# Designing a minibinder against a bacterial ASCH domain-containing protein

The target is a bacterial ASCH domain-containing protein.

Target sequence: MTKTTHSSAQALWQGFIQNNPEYKNKPLPVVCYFCDNQLDADTCAQLTVEGIKQATSTSLWWFETYKEPLPQNGDLYIITNWNGQAKAIIQTTKVEQVPFKDITPEYAHIEGEGDKSLDYWKKVHWDYYGREMKAKGSEPTEDMIIVCEYFKTVWK

Starting binder sequence: DEELSDEELLAALKANFPNNMRAARFLASIEAEGPRAYLLSMSDEEFARFVADHPRLRRVLRRIRSQ

Predicted starting complex, target first:
Amino acid sequence: MTKTTHSSAQALWQGFIQNNPEYKNKPLPVVCYFCDNQLDADTCAQLTVEGIKQATSTSLWWFETYKEPLPQNGDLYIITNWNGQAKAIIQTTKVEQVPFKDITPEYAHIEGEGDKSLDYWKKVHWDYYGREMKAKGSEPTEDMIIVCEYFKTVWK
Amino acid sequence: DEELSDEELLAALKANFPNNMRAARFLASIEAEGPRAYLLSMSDEEFARFVADHPRLRRVLRRIRSQ
Repeated sequence: MTKTTHSSAQALWQGFIQNNPEYKNKPLPVVCYFCDNQLDADTCAQLTVEGIKQATSTSLWWFETYKEPLPQNGDLYIITNWNGQAKAIIQTTKVEQVPFKDITPEYAHIEGEGDKSLDYWKKVHWDYYGREMKAKGSEPTEDMIIVCEYFKTVWK
Repeated sequence: DEELSDEELLAALKANFPNNMRAARFLASIEAEGPRAYLLSMSDEEFARFVADHPRLRRVLRRIRSQ
């Protein structure tokens, strides 16, 4: 994390804790952008600021492969654009495990990307998981479990 | 034979990952567990995959597991 990104994130965090003093002694949340390219990262950051994007979706395969703990309700994140400018603070509100084949149009709309359709959601996520898994000798399946991470934008 | 500190190892890991949510959460969990403990907990197969996925870290990673 660059000095500019850290300063941007710290400034946003200070504003948040001034209005939410129960968090004043908590460490700076994880600072990150969405997606894996500038266009999508900047778009998703703006959708998050607007409260349109209210979920993110990680394959269970990722958590198992990297021995990463599952996200929990109440987890906070500072969302940046691609260049590391902090744009929003989000808080996880619900985590569900759902097979890819069972992802609903309602969930795709909550995630809020593209035209918000299920068809768009399935295409982009299948391709994204495929990129992650191929490097590790795996491939996506319709039965693969998706960790559906619901969130709200709590500060911007 | 100079052994990397946990701080130096974490810095090397952070320098070779993007700042997206997947990588940032992964690195945060490694920092909390301890980067050396994380790498030593891998099976040989897991470690080989990790090295293959992170070629810039190969010398650092193999030094840890060559004990």

All structures and binding effects described here are computed predictions, and none has been measured.

## The binder's second helix and the loop before it

The first trial swaps Asn20Phe and Arg25Glu into the binder. Its predicted affinity is far below that of the starting design, and no reliable complex emerges. The binder's loop residue Asn20 rests against target Tyr33 and hydrogen-bonds to the Cys35 backbone, a bond phenylalanine's ring cannot make. Arg25, in the second helix, forms salt bridges with target Glu68 and Glu149, so glutamate there probably meets repulsion. Either swap could be responsible, and neither is kept.

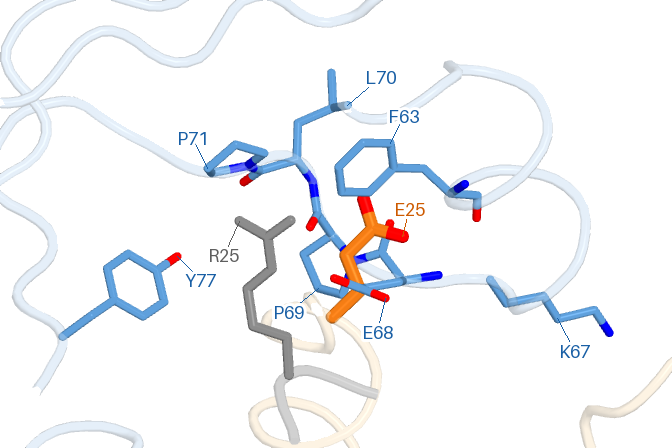
Arg25Glu is laid onto the earlier pose near target Phe63, Glu68 and Tyr77, with the old side chain gray, the new one orange and target residues blue. Each close-up shows one of several predicted models, with close polar atoms joined by dashes; the text goes by what most predictions agree on, which may be fewer bonds.

The second trial combines Asp1Glu, Met21Phe, Tyr38Arg and Arg49Glu. Predicted affinity is reduced. Binder Phe21 keeps methionine's contacts with target Cys32, Phe34 and Tyr77 and also reaches Thr56 and Ile79. On the binder's later helices, Arg38 leans against target Lys67 and Glu49 forms a salt bridge with Lys136, while position 1 has no lasting contact. These apparent gains do not explain the decline, and the starting design stays.

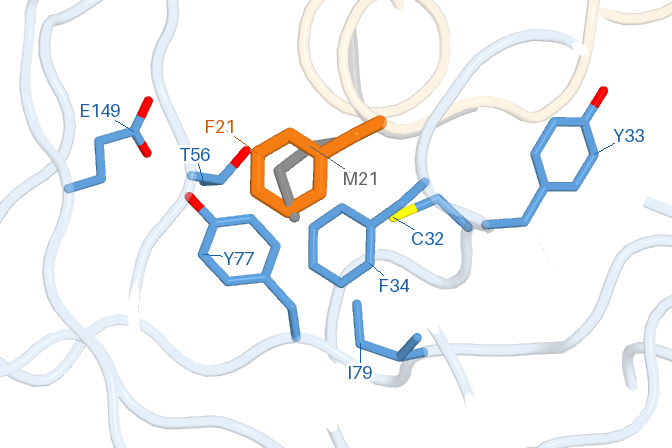
Met21Phe is shown among target Cys32, Phe34, Thr56, Tyr77 and Ile79.

If the binder is given Met21Ile and His54Phe, as in the third trial, it is expected to bind better. Ile21, at the start of the second helix, touches the same target Cys32, Phe34 and Tyr77 and keeps the backbone hydrogen bond to Tyr33. Its branched side chain is less flexible than methionine and may settle into this hydrophobic patch at lower cost. Binder loop position 54 has no stable target contact with either residue, but an indirect contribution remains possible. This variant becomes the best design so far.

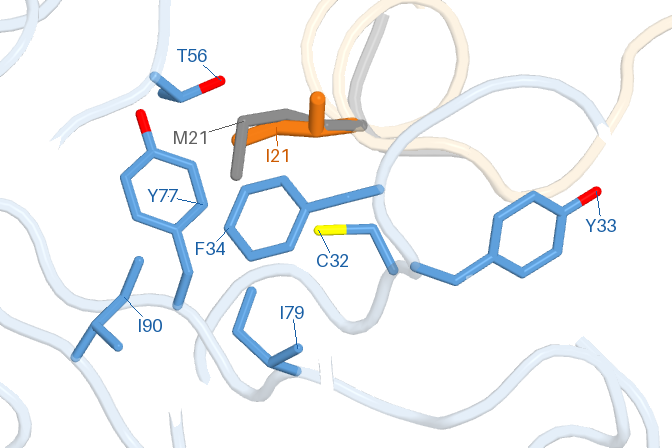
Met21Ile is shown beside target Cys32, Tyr33, Phe34 and Tyr77.

The fourth trial makes Asn20Arg and Tyr38Phe. The variant's modelled affinity is far lower than that of the best design so far, and its placement is uncertain. Arginine is much longer than asparagine and may not fit beside target Tyr33 and Cys35. In the binder's third helix, Phe38 lacks the hydroxyl with which Tyr38 bonds to the target's Tyr66 backbone. Both swaps are dropped.

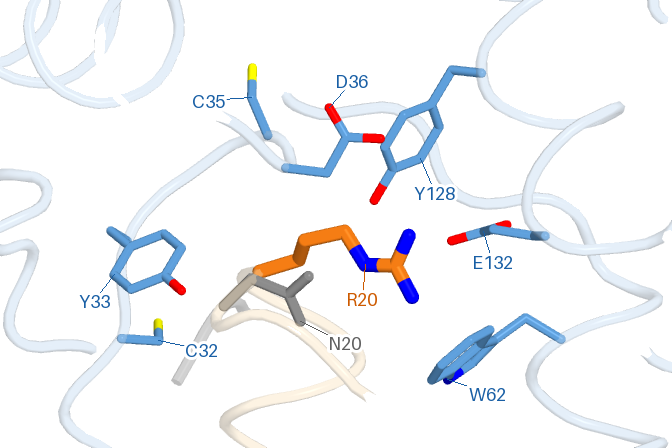
Asn20Arg is shown with target Tyr33, Cys35 and Asp36.

The fifth trial pairs Asn20Arg with Ile21Lys. Predicted affinity falls sharply, with no dependable binding position. Besides replacing the binder's loop asparagine, this variant puts a charge where Ile21 meets target Phe34 and Tyr77. Burying lysine without an acidic partner is usually costly, although its effect cannot be separated from that of Arg20. The pair is discarded.

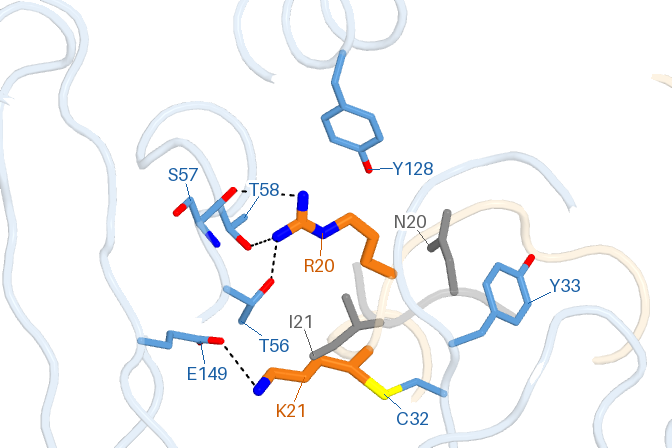
Ile21Lys and Asn20Arg are shown with target Cys32, Tyr33, Thr56 and Glu149.

With Ile21Val and Phe26His, the binder of the sixth trial is expected to bind far worse, and the prediction settles on no complex. Valine is a carbon shorter than isoleucine and may underfill the patch at target Phe34. Histidine offers target Tyr66 a smaller, more polar ring than binder Phe26 does. Both swaps look modest, yet together they fare badly and are left behind.

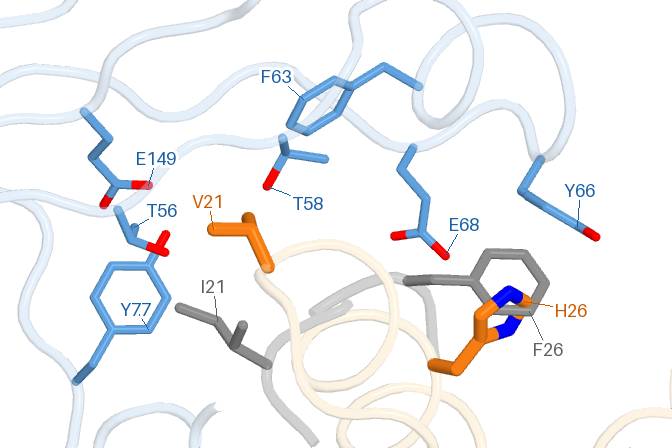
Ile21Val and Phe26His are shown with target Phe63, Tyr66 and Tyr77.

The seventh trial introduces Phe17Met, Ile21Pro, Arg22Glu and Phe50Asp. Computed affinity is far below that of the best design so far, and the binder cannot be placed with confidence. Proline lacks the backbone NH, which may disrupt the binder's backbone pairing with target Tyr33. Glu22 faces target Glu132, turning a salt bridge into a likely repulsion. Binder Phe17 and Phe50 have little contact with the target here but could support the fold. None of the swaps is retained.

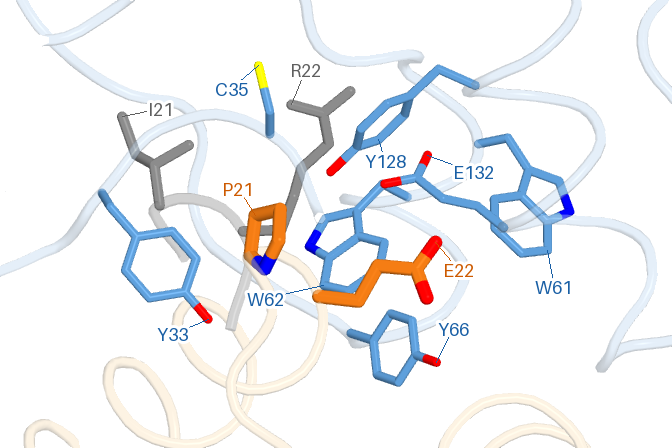
Arg22Glu and Ile21Pro are laid onto the earlier pose near target Tyr33, Trp62 and Glu132.

The eighth trial changes the binder's loop with Phe17His and Asn20Thr. Predicted affinity is reduced. Thr20 still lies against target Tyr33 but makes no hydrogen bond to the Cys35 backbone, and His17 finds no lasting partner. Binder Asn19 gains a bond to the target's Val31 backbone, while binder Tyr38 loses its bond to Tyr66. Threonine's shorter reach may contribute to the decline, though His17 could too. The best design so far is unchanged.

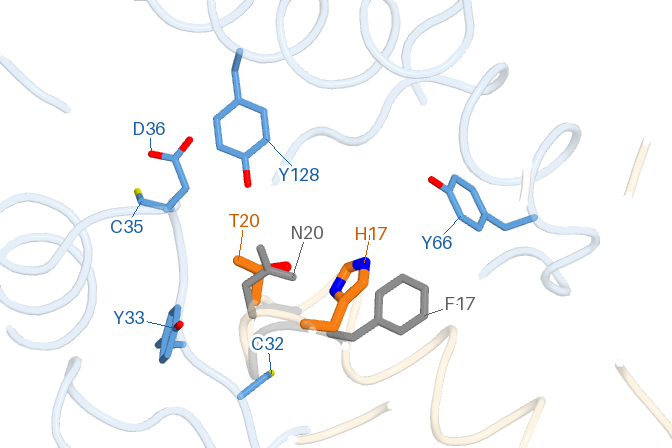
Asn20Thr and Phe17His are shown with target Tyr33, Cys35 and Tyr66.

## The face toward target Trp62 and Tyr66

Given Arg22Asn and Phe26Asn in the ninth trial, the binder is expected to bind about as well as before. Asn22 gives up the salt bridge to target Glu132 and the contact with Tyr128, but hydrogen-bonds to Thr58 and Glu132 and still touches Trp62. Asn26 stays against target Tyr66 and adds a bond to its backbone. These polar contacts may offset the losses, which include binder Asn20's bond to target Cys35. Neither a charge at 22 nor a ring at 26 appears essential, but without a gain the pair is not adopted.

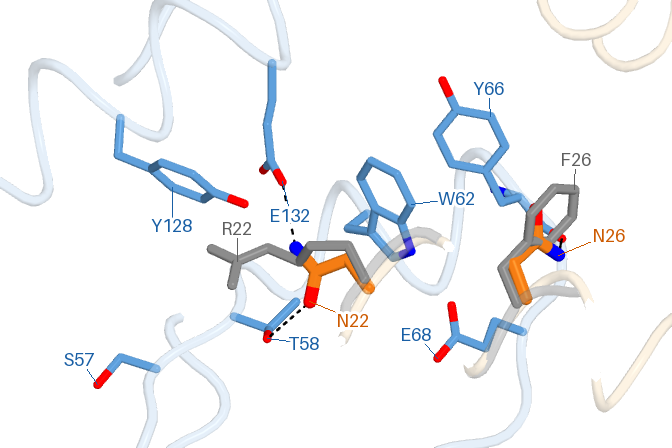
Arg22Asn and Phe26Asn are shown with target Thr58, Trp62, Tyr66 and Glu132.

The tenth trial combines Pro18Ala, Arg22Phe, Ala23Gly and Arg25Gln. The variant's predicted affinity is far lower, and no convincing complex forms. Phe22 offers target Glu132 no polar partner, and Gln25 cannot form salt bridges with target Glu68 and Glu149. Binder Pro18 and Ala23 only graze the target, but replacing them may loosen the loop and helix. All of these swaps are set aside.

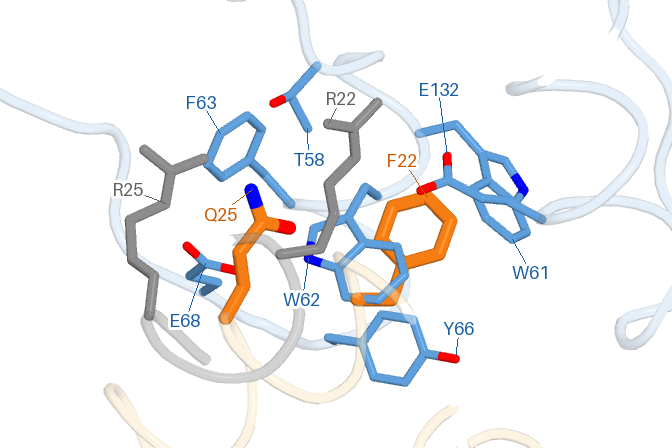
Arg22Phe and Arg25Gln are laid onto the earlier pose near target Trp62, Phe63, Glu68 and Glu132.

The eleventh trial makes Arg22Lys and Ile64Val. Predicted affinity is improved. Binder Lys22 keeps the salt bridge to target Glu132 and the contacts with Thr58, Trp62 and Tyr128, while trading arginine's bond to the Ser57 backbone for one to Tyr128. Its smaller tip may suit this aromatic-lined site. Binder Asn19 and Phe50 also gain hydrogen bonds, to target Val31 and Lys136. Val64, in the binder's fifth helix, has no steady target contact, though its share is untested. Both swaps join the best design so far.

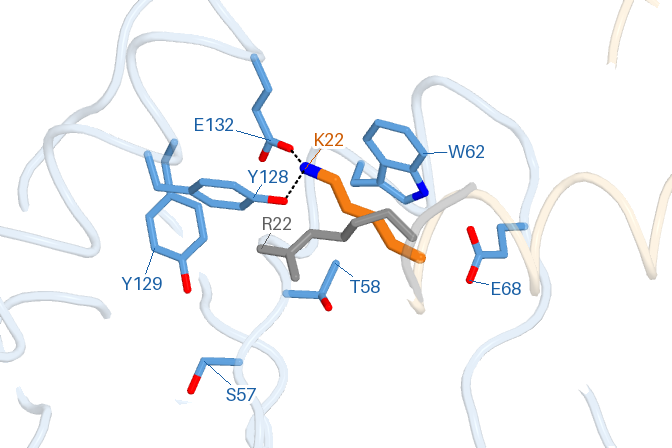
Arg22Lys is shown among target Thr58, Trp62, Tyr128 and Glu132.

## The outer helices and the loop

If the binder is given Glu46Asp and Arg62Glu, as in the twelfth trial, it is predicted to bind worse. Asp46, in the fourth helix, preserves the salt bridge to target Lys67, and binder position 62 has no steady contact before or after. Binder Asp53 slips away from target Ala135, but the contacts offer little explanation. The variant is not kept.

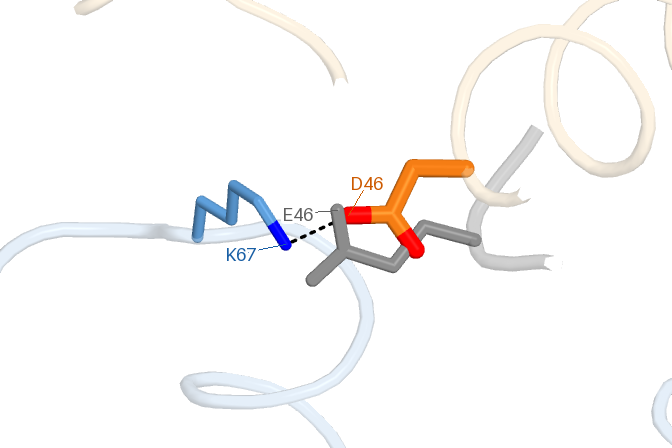
Glu46Asp is shown beside target Lys67.

The thirteenth trial introduces Asn20Trp and Ser41Gln. Modelled affinity is far lower than that of the best design so far, with no trustworthy placement. Binder Ser41, in the third helix, only brushes target Lys67. The likelier cause is tryptophan's bulk where Asn20 meets target Tyr33 and Cys35, which would agree with the earlier phenylalanine and arginine variants. Both swaps are dropped.

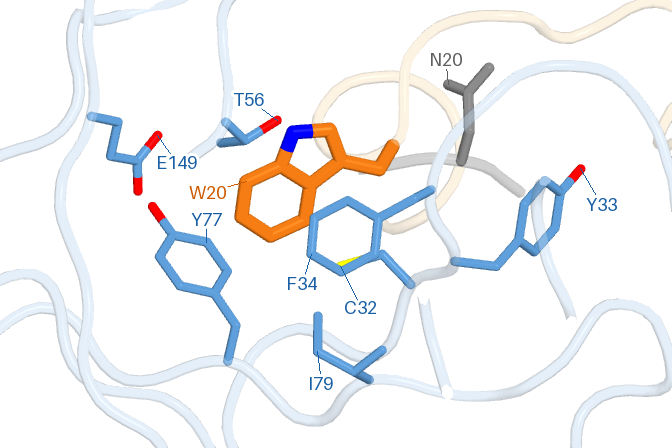
Asn20Trp is shown with target Cys32, Tyr33 and Phe34.

The fourteenth trial combines Asn19Asp, Lys22Arg, Ala24His and Ser41Ala. Predicted affinity is greatly reduced, and the complex is unresolved. Binder Asn19 hydrogen-bonds to the target's Val31 backbone, and aspartate lacks its donating amide group. His24 adds bulk where alanine just reaches target Val30, Val31 and Cys32. Arg22 is compatible with a well-defined complex in earlier designs and Ser41 has little contact, so positions 19 and 24 are the stronger suspects. Nothing is carried forward.

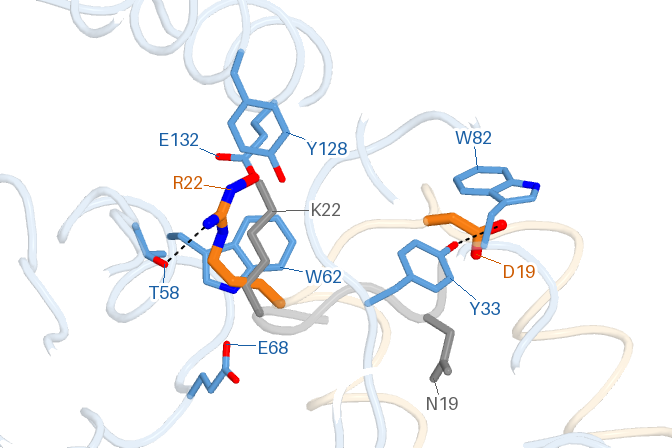
Lys22Arg and Asn19Asp are shown with target Tyr33, Trp62, Tyr128 and Glu132.

With Glu33Ala, Glu46Asp, Arg49Ala and Asp53Thr, the binder of the fifteenth trial is expected to bind better. Asp46 holds the salt bridge to target Lys67, and Thr53 replaces a salt bridge to target Lys136 with a hydrogen bond. Ala49 hardly reaches Lys136, but removing arginine may ease repulsion between positive charges. Binder position 33 has no lasting target contact. Binder Tyr38 and Phe50 lose their contacts with target Tyr66, so the gain is not simply added contact. Since Glu46Asp also appears in the twelfth trial, it does not guarantee improvement. The whole set enters the best design so far.

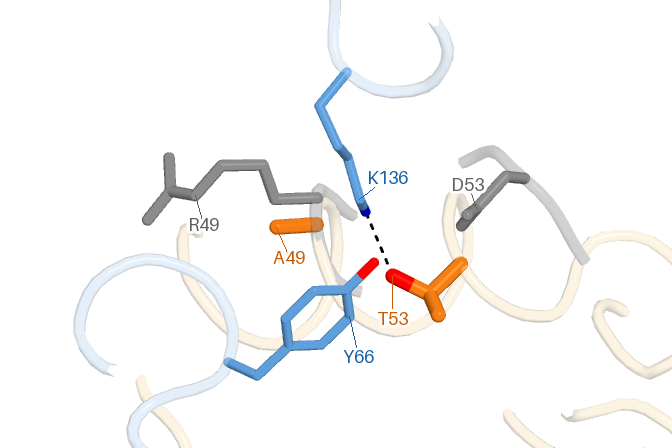
Asp53Thr and Arg49Ala are shown near target Tyr66 and Lys136, with the old binder laid onto the new pose.

## Around the start of the second helix

The sixteenth trial makes Phe17Tyr and Ala24Ile. The variant's predicted affinity is far lower, and no reliable binding position emerges. In the best design so far, binder Phe17 nestles against target Trp62 and Tyr66, where an added hydroxyl may be hard to accommodate. Ile24, like histidine earlier, may crowd target residues Val30 to Cys32. Neither swap is kept.

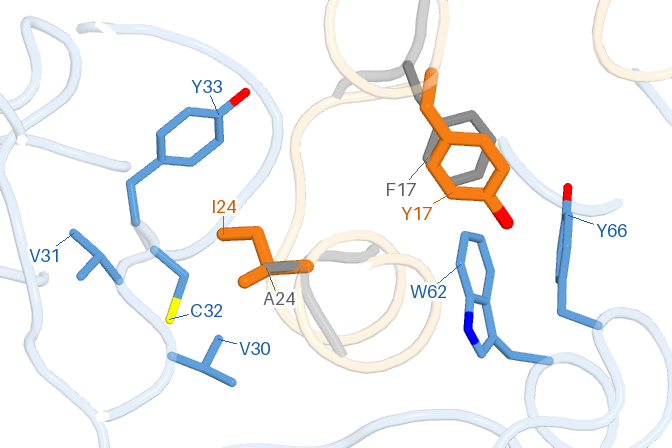
Ala24Ile and Phe17Tyr are laid onto the earlier pose near target Val30, Val31, Cys32, Trp62 and Tyr66.

The seventeenth trial pairs Ile21Thr with Arg25Asn. Computed affinity drops steeply, and the binder's placement is uncertain. Thr21 brings a shorter, polar side chain to the patch at target Phe34. Asn25 has neither the length to lie along target Phe63, Pro71 and Tyr77 nor the charge to pair with Glu68 and Glu149. Both losses are plausible causes, and the pair is rejected.

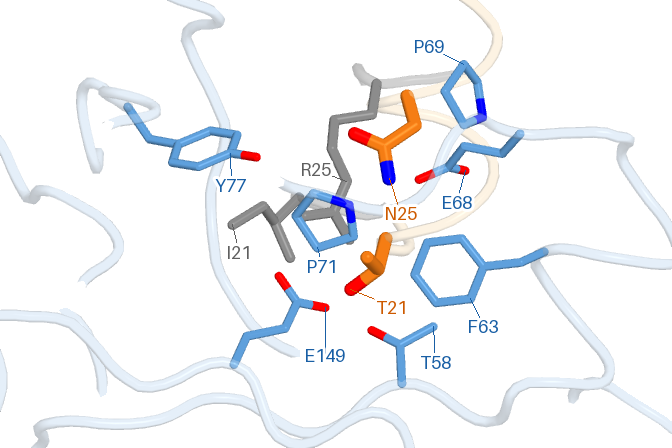
Arg25Asn and Ile21Thr are laid onto the earlier pose near target Phe63, Glu68, Tyr77 and Glu149.

Given Ile21Phe and Lys22Arg in the eighteenth trial, the binder is predicted to bind far worse. A complex still forms, with Phe21 additionally reaching target Thr56. Arg22 keeps the salt bridge to target Glu132 but leaves Tyr128 and bonds to Ser57 and Thr58. Binder Phe17 loses its contacts with target Trp62 and Tyr66, and Asn19 loses a bond to Tyr33. The larger side chains may shift the loop out of its best fit, and neither is adopted.

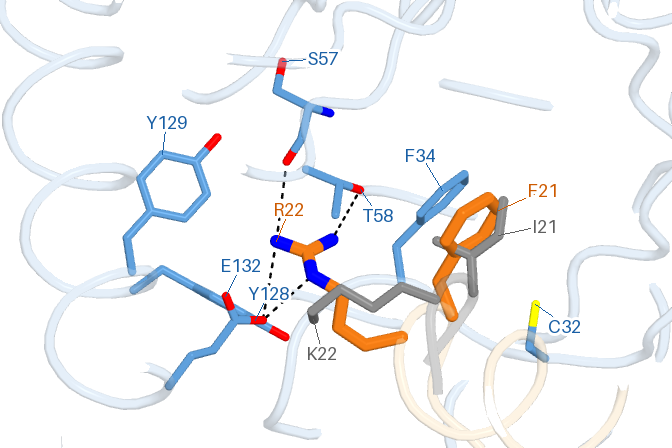
Lys22Arg and Ile21Phe are shown with target Cys32, Phe34, Thr58 and Glu132.

## What this target wants from a binder

The best design overall comes from the fifteenth trial and carries Met21Ile, Arg22Lys, Glu33Ala, Glu46Asp, Arg49Ala, Asp53Thr, His54Phe and Ile64Val. It is predicted to bind far better than the starting design, with a confidently modelled interface.

Final binder sequence: DEELSDEELLAALKANFPNNIKAARFLASIEAAGPRAYLLSMSDEDFAAFVATFPRLRRVLRRVRSQ

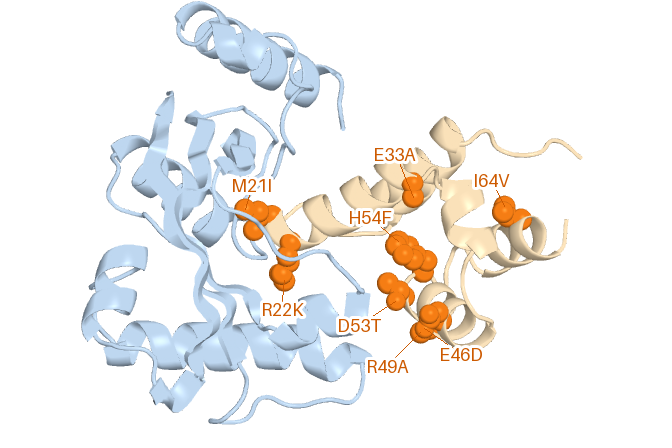
The final complex is shown with the target pale blue, the binder pale orange and the side chains that differ from the start as orange spheres.

The predictions favor an interface carried by binder positions 17 to 26, although every trial changes several residues, so individual preferences remain inferences. Asn19 and Asn20 supply compact amides that bond to the target backbone at Val31 and Cys35. Position 21 suits a medium-sized hydrophobic residue, preferably isoleucine, against target Cys32, Phe34 and Tyr77. Position 22 suits a hydrogen-bond donor toward target Glu132, with lysine in the best design and asparagine tolerated. Position 25 calls for arginine, long and positive, to engage target Glu68 and Glu149.

Around this core, the predictions favor binder Phe17 against target Trp62 and Tyr66, a small residue at 24, and phenylalanine or possibly asparagine at 26. At the edge, an acid at binder position 46 pairs with target Lys67, while Ala49 and Thr53 suit the surroundings of target Lys136. The predictions disfavor bulk at binder positions 20 and 24, acids at 19, 22 and 25, shorter uncharged residues at 25, and smaller, polar or aromatic replacements for Ile21.